User: How does the starting design sit on its target, a resolvase from Bacillota?

Target: MSSVKFGYMRVSTFDQNLDRQEQQLKEVGCEQIFYEKITGTKRDRPELNRMLEFLRPGDTVIVTDLTRLSCSTKDLLEITELIATKGAHLQSLKES

Starting binder: SRAAKIARLERFLPLAAELLQYKQEHYRDAANAGNEGEARYWAQQIKDLLRDNAIEIERMLKAIQ

Predicted complex (target, then binder):
Amino acid sequence: MSSVKFGYMRVSTFDQNLDRQEQQLKEVGCEQIFYEKITGTKRDRPELNRMLEFLRPGDTVIVTDLTRLSCSTKDLLEITELIATKGAHLQSLKES
Amino acid sequence: SRAAKIARLERFLPLAAELLQYKQEHYRDAANAGNEGEARYWAQQIKDLLRDNAIEIERMLKAIQ
Repeated sequence: MSSVKFGYMRVSTFDQNLDRQEQQLKEVGCEQIFYEKITGTKRDRPELNRMLEFLRPGDTVIVTDLTRLSCSTKDLLEITELIATKGAHLQSLKES
Repeated sequence: SRAAKIARLERFLPLAAELLQYKQEHYRDAANAGNEGEARYWAQQIKDLLRDNAIEIERMLKAIQ
């Protein structure tokens, strides 16, 4: 059973770099990419939660940069802890 | 454990730095483009981030005691 690379993207109405972001994730071997829509004031992230349900030990979550996970340092830390709790890894392409 | 709480703070700090750098880059780009409205927006974002981070750091320091 091989480890899976999951990509996670946040998409907005005015995101001008969506195609580049997606290409980067595909180039590093993401087998599945989750696309989260940003809808103003909503903090609900159903695609992030769905991805986390698929995570198994040894899997890797890949984002182009950490801000795609959250703009809140507290939230970002909590997400990284949840990924680690599942035995998975987080990789950011910008901070490599 | 106390060690685990210290490690959590040590993981928080680099994340805080990355988010600050992201907002600073946006501020710099807006200011360089002469977009004063956007520059003010990002300056406020930086101020809010620093305030929120300070609150969370204080909370974590208290938990370590």

Advisor: The binder's first helix lays Phe12, Leu15, Ala16 and Leu19 over the target's Thr73, Leu76 and Leu77. At one end, its Arg8 and Arg11 form salt bridges with target Glu81; at the other, its Glu25 pairs with target Lys94. From the second helix, Asn53 hydrogen-bonds to target Thr73. All structures and binding outcomes here are computed, not measured.

User: What happens with serine in place of the binder's Phe12, threonine in place of Ala16 and isoleucine in place of Leu19?

Advisor: A large loss is predicted, with no reliable pose. All three original residues cover target Thr73. Serine removes a broad hydrophobic ring, while the two β-branched replacements may fit the helix poorly.

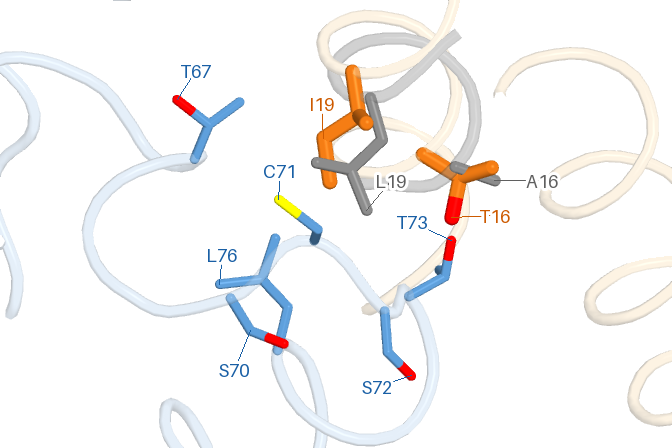
Isoleucine in place of Leu19 and threonine in place of Ala16, overlaid on the earlier pose near target Thr73, with old side chains gray, new ones orange and target residues blue. These views use one predicted model apiece and draw its polar contacts as dashes; the text goes by what most predictions agree on, which may be fewer bonds.

User: And isoleucine in place of both Arg8 and Leu15, with lysine in place of Leu19?

Advisor: This variant is expected to be a much weaker binder. It leaves the target's Leu76 and Leu77 for another surface, where Ile8 meets target Val4 and Phe6, and Lys19 pairs with target Glu53. A charge probably suits the original hydrophobic patch badly.

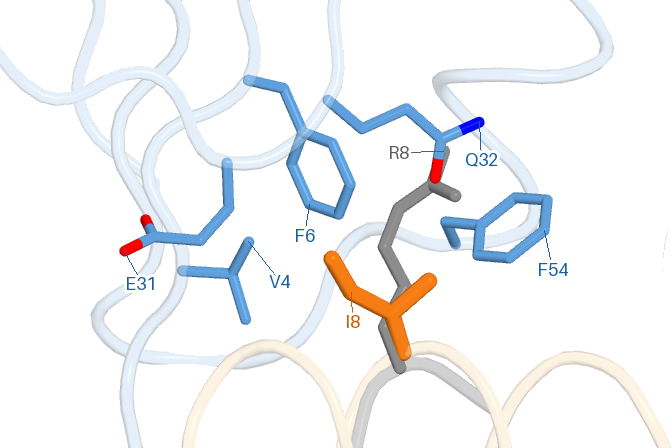
Isoleucine in place of Arg8 near target Val4, Phe6 and Phe54, with the old binder overlaid on the variant's pose.

User: What about lysine in place of Arg8, phenylalanine in place of Leu15 and isoleucine in place of Glu56?

Advisor: They are predicted to destabilize the complex severely, leaving its arrangement uncertain. Phenylalanine may be too bulky where leucine meets target Leu76 and Leu77, and isoleucine removes an acid beside target Lys74.

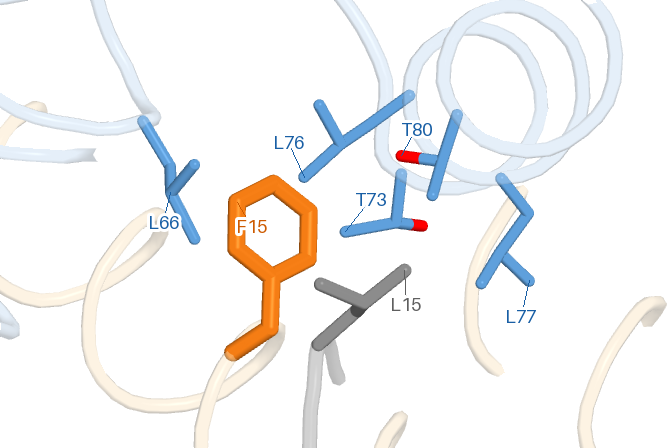
Phenylalanine in place of Leu15, near target Leu76 and Leu77.

User: Suppose we put valine in place of Leu15, aspartate in place of Glu18 and asparagine in place of Tyr22?

Advisor: That gives a predicted gain and becomes the working design. Where tyrosine rested on target Thr67, Asn22 meets target Asp65 and hydrogen-bonds to the Leu66 backbone. The binder's His26 also bonds to Asp65. Val15 trades target Leu77 for Thr73, and Asp18 remains near the like-charged target Glu95. The new hydrogen bonds may help, though no substitution is isolated.

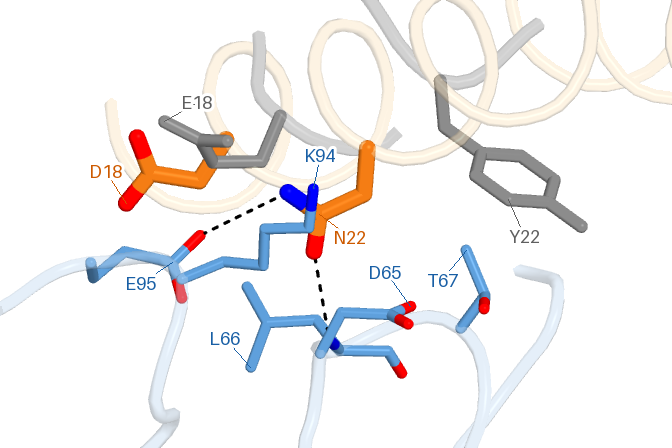
Asparagine in place of Tyr22 and aspartate in place of Glu18, near target Asp65, Leu66 and Glu95.

User: From there, what about alanine in place of Arg11, glutamine in place of Ala16 and asparagine in place of Leu19?

Advisor: Predicted binding falls sharply, and no dependable pose emerges. Alanine cannot pair with target Glu81, and polar amides may be costly where nonpolar groups covered target Leu66, Thr73 and Leu76.

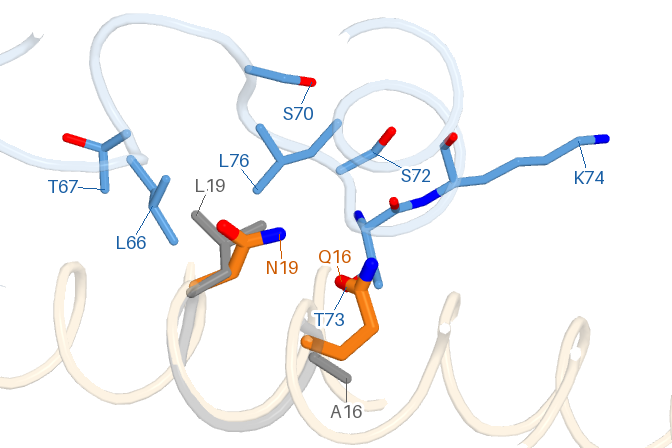
Asparagine in place of Leu19 and glutamine in place of Ala16, overlaid on the earlier pose near target Thr73 and Leu76.

User: How about histidine in place of Leu19, leucine in place of Asn22 and phenylalanine in place of His26?

Advisor: A far weaker binder is expected, with its placement unresolved. The substitutions plausibly invert what this region needs, putting a polar ring by target Leu76 and removing side-chain hydrogen bonds to target Asp65, Leu66 and Thr67.

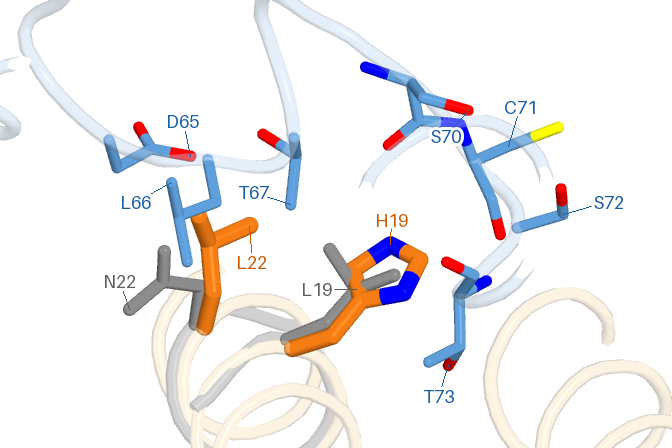
Histidine in place of Leu19 and leucine in place of Asn22, overlaid on the earlier pose near target Asp65, Leu66 and Thr67.

User: What do serine in place of Ala16, tyrosine in place of Asp18 and tryptophan in place of Glu25 do?

Advisor: They bring a large predicted loss. Ser16 still touches target Thr73 and Tyr18 reaches Leu66, but Trp25 gives up the Lys94 salt bridge for no lasting contact. The binder's Leu19 slips off target Leu66 and Thr67, and Asn22 loses its backbone bond, suggesting this end loosens.

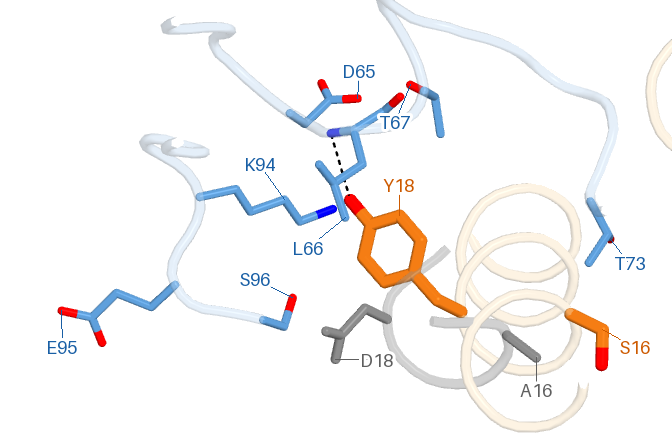
Tyrosine in place of Asp18 and serine in place of Ala16, near target Leu66, Thr73 and Glu95.

User: And isoleucine in place of both Arg11 and Asn22, with asparagine in place of Asp18?

Advisor: Predicted binding is essentially unchanged, so the working design stays. Arg11's salt bridge and Asn22's backbone bond disappear, but Ile22 lies against target Asp65, Thr67 and Lys94, and Asn18 removes a like charge near target Glu95. These effects may cancel.

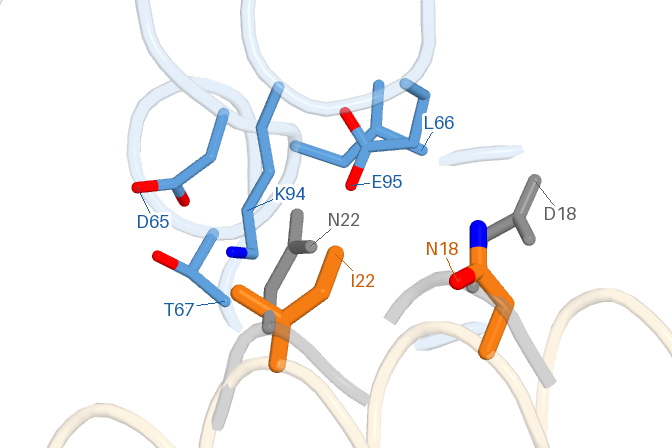
Isoleucine in place of Asn22 and asparagine in place of Asp18, near target Asp65, Lys94 and Glu95.

User: What about leucine in place of Val15, aspartate in place of Glu25 and glutamine in place of Leu49?

Advisor: These are predicted to stabilize the complex, and all three carry forward. The restored Leu15 reaches target Leu77 again, Asp25 keeps the Lys94 salt bridge, and Gln49, like the leucine before it, only grazes the target. The binder's Leu19 and Gln45 gain target Cys71, while Glu56 regains Lys74. Fuller packing could explain the gain.

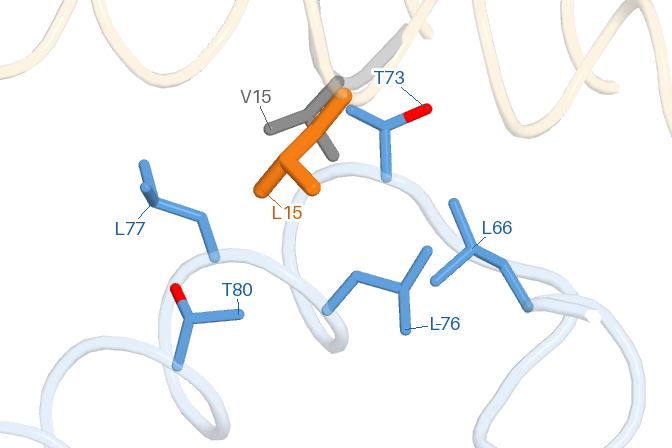
Leucine in place of Val15, near target Leu76 and Leu77.

User: Now phenylalanine in place of Arg8, asparagine in place of Phe12 and tryptophan in place of Asp25?

Advisor: The predicted loss is large. Phe8 and Trp25 still touch the target but cannot form the salt bridges to its Glu81 and Lys94. Asn12 merely brushes target Thr73 and Leu77, so both charge pairing and hydrophobic cover appear to suffer.

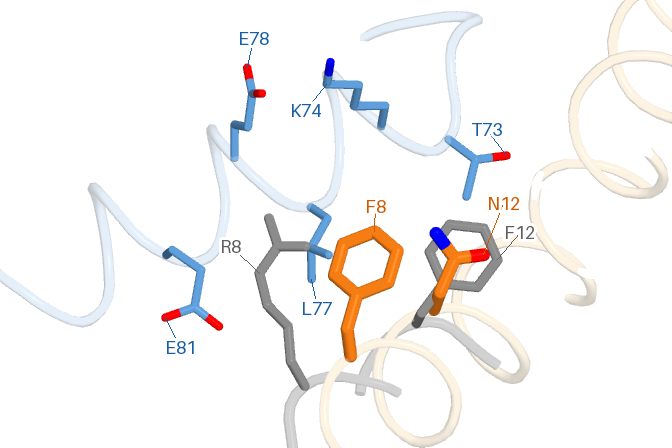
Phenylalanine in place of Arg8 and asparagine in place of Phe12, near target Thr73, Leu77 and Glu81.

User: What follows from methionine in place of Leu15, glutamine in place of Ala16 and serine in place of Leu19?

Advisor: The variant is expected to bind far more weakly and has no trustworthy pose. Serine is probably too small and polar to fill leucine's space between target Leu66 and Leu76, and glutamine may crowd target Thr73.

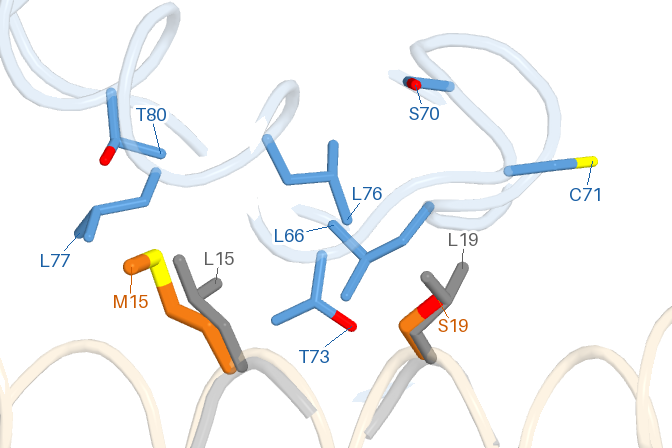
Serine in place of Leu19 and methionine in place of Leu15, overlaid on the earlier pose near target Leu66 and Leu76.

User: And tryptophan in place of Ala16, isoleucine in place of Leu19 and aspartate in place of Glu56?

Advisor: Strong destabilization is predicted. Trp16 stays on target Thr73, but Ile19 reaches only Leu66 and Thr73, losing Thr67, Cys71, Ser72 and Leu76. The shorter Asp56 hardly reaches target Lys74. Leucine's shape may matter, or tryptophan may wedge the surfaces apart.

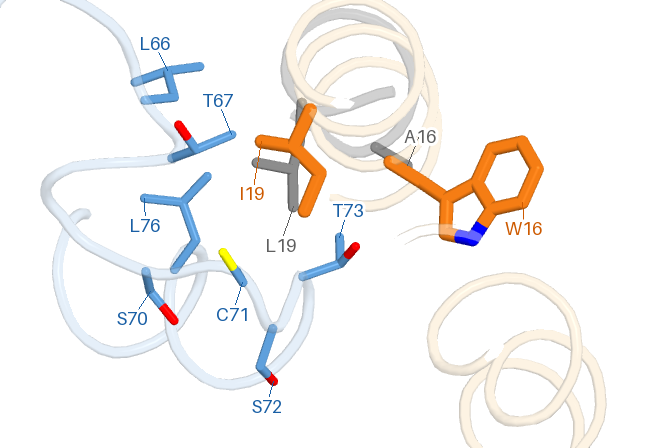
Isoleucine in place of Leu19 and tryptophan in place of Ala16, near target Leu66, Thr73 and Leu76.

User: How about serine in place of Arg11, with glutamine in place of both Trp42 and Asn53?

Advisor: The result is a steep predicted loss. Ser11 gives up target Glu81, and neither glutamine holds the target, where Trp42 covered its Thr67 and Asn53 bonded to its Thr73. Since an earlier variant tolerates losing Arg11, the second-helix substitutions may matter more.

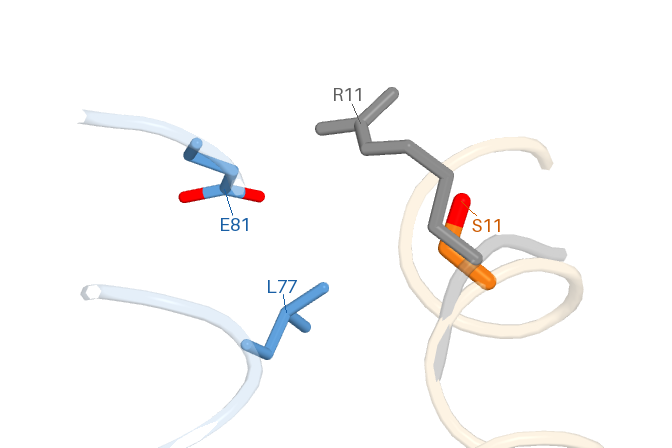
Serine in place of Arg11, near target Leu77 and Glu81.

User: What if we use glutamate in place of both Arg11 and Trp42, and arginine in place of Glu56?

Advisor: A much weaker binder is expected, without a credible pose. Repulsion is a likely cause, since Glu11 would face target Glu81 and Arg56 would face target Lys74. The ring covering target Thr67 also goes.

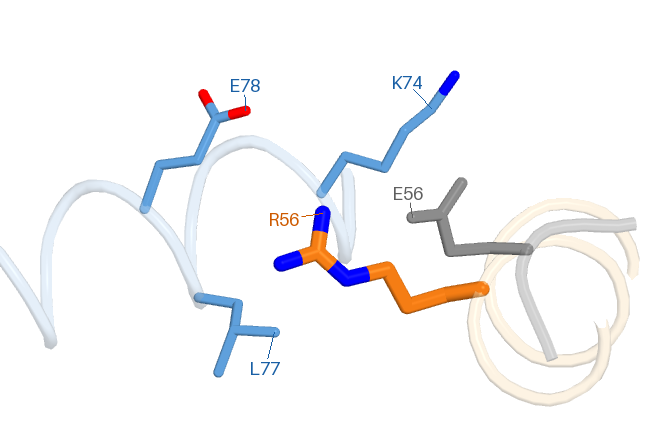
Arginine in place of Glu56, near target Lys74 and Glu78.

User: And tryptophan in place of Phe12, proline in place of Asn53 and alanine in place of Glu56?

Advisor: They are predicted to destabilize the complex greatly. Trp12 keeps target Thr73 and Leu77, but Pro53 and Ala56 lose their predecessors' contacts with Thr73 and Lys74. Proline may also distort the second helix.

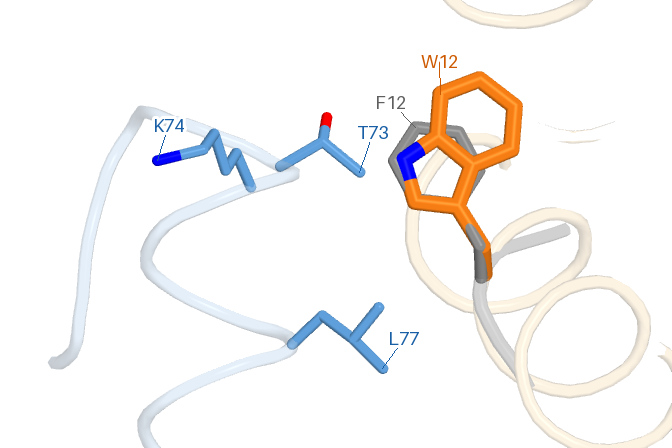
Tryptophan in place of Phe12, near target Thr73 and Leu77.

User: What about alanine in place of Asp18, serine in place of Trp42 and threonine in place of Asn53?

Advisor: That variant is expected to be a weaker binder. Ser42 leaves target Thr67, Thr53 lacks the Thr73 hydrogen bond, and the binder's Leu19 loses target Cys71 and Ser72. Removing the acid beside target Glu95 and gaining a bond from Asn22 to target Lys94 apparently cannot compensate.

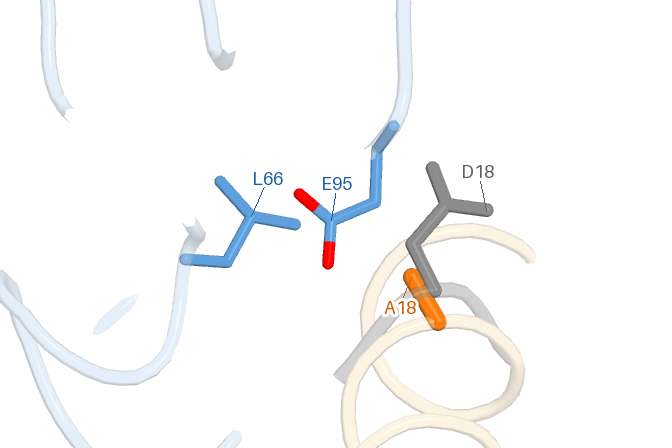
Alanine in place of Asp18, near target Leu66 and Glu95.

User: And proline in place of Arg11, leucine in place of Phe12 and methionine in place of Leu15?

Advisor: A large loss is predicted. Leu12 and Met15 keep their predecessors' partners, while Pro11 trades target Glu81 for Leu77, and Arg8 and Glu56 slip off target Leu77 and Lys74. These shifts hardly explain so large a drop; proline may disrupt the first helix.

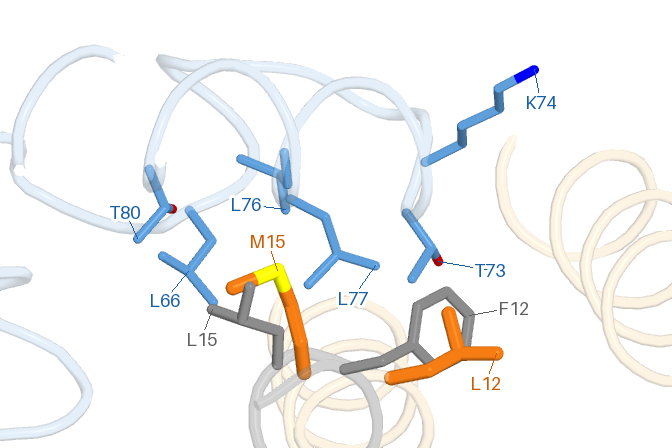
Methionine in place of Leu15 and leucine in place of Phe12, near target Thr73, Leu76 and Leu77.

User: Which design comes out best?

Advisor: The best has aspartate in place of both Glu18 and Glu25, asparagine in place of Tyr22 and glutamine in place of Leu49. It is expected to be a stronger binder than the start, and its interface is modelled with confidence.

Final binder: SRAAKIARLERFLPLAADLLQNKQDHYRDAANAGNEGEARYWAQQIKDQLRDNAIEIERMLKAIQ

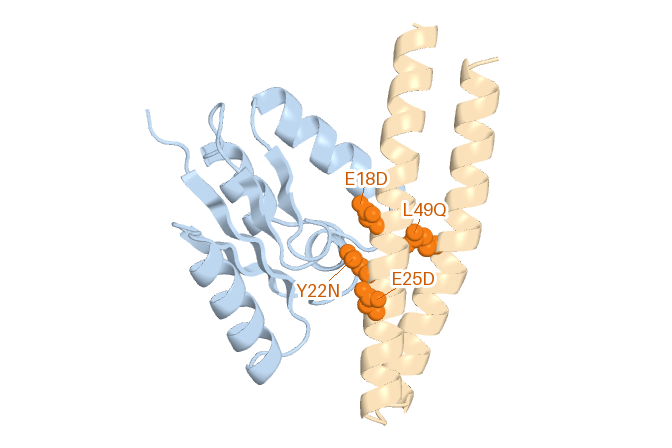
The whole complex, with the target pale blue, the binder pale orange and side chains that differ from the start as orange spheres.

User: So what does this target want from a binder?

Advisor: The predictions favor a hydrophobic center of Phe12, Leu15, a small Ala16 and Leu19 against the target's Leu66, Thr73, Leu76 and Leu77. Valine is tolerated at 15, but every variant replacing residue 12, 16 or 19 fares much worse, though always alongside other substitutions.

Around that center, they favor Arg8 by target Glu81, an acid at 25 by target Lys94, and Glu56 by target Lys74. Asn22 and His26 supply hydrogen bonds around target Asp65 to Thr67, while Trp42 covers target Thr67 and Asn53 bonds to Thr73. Positions 11, 18 and 22 show some latitude. The predictions argue against polar or bulkier residues in the center, reversed charges at its edges, and proline in either helix.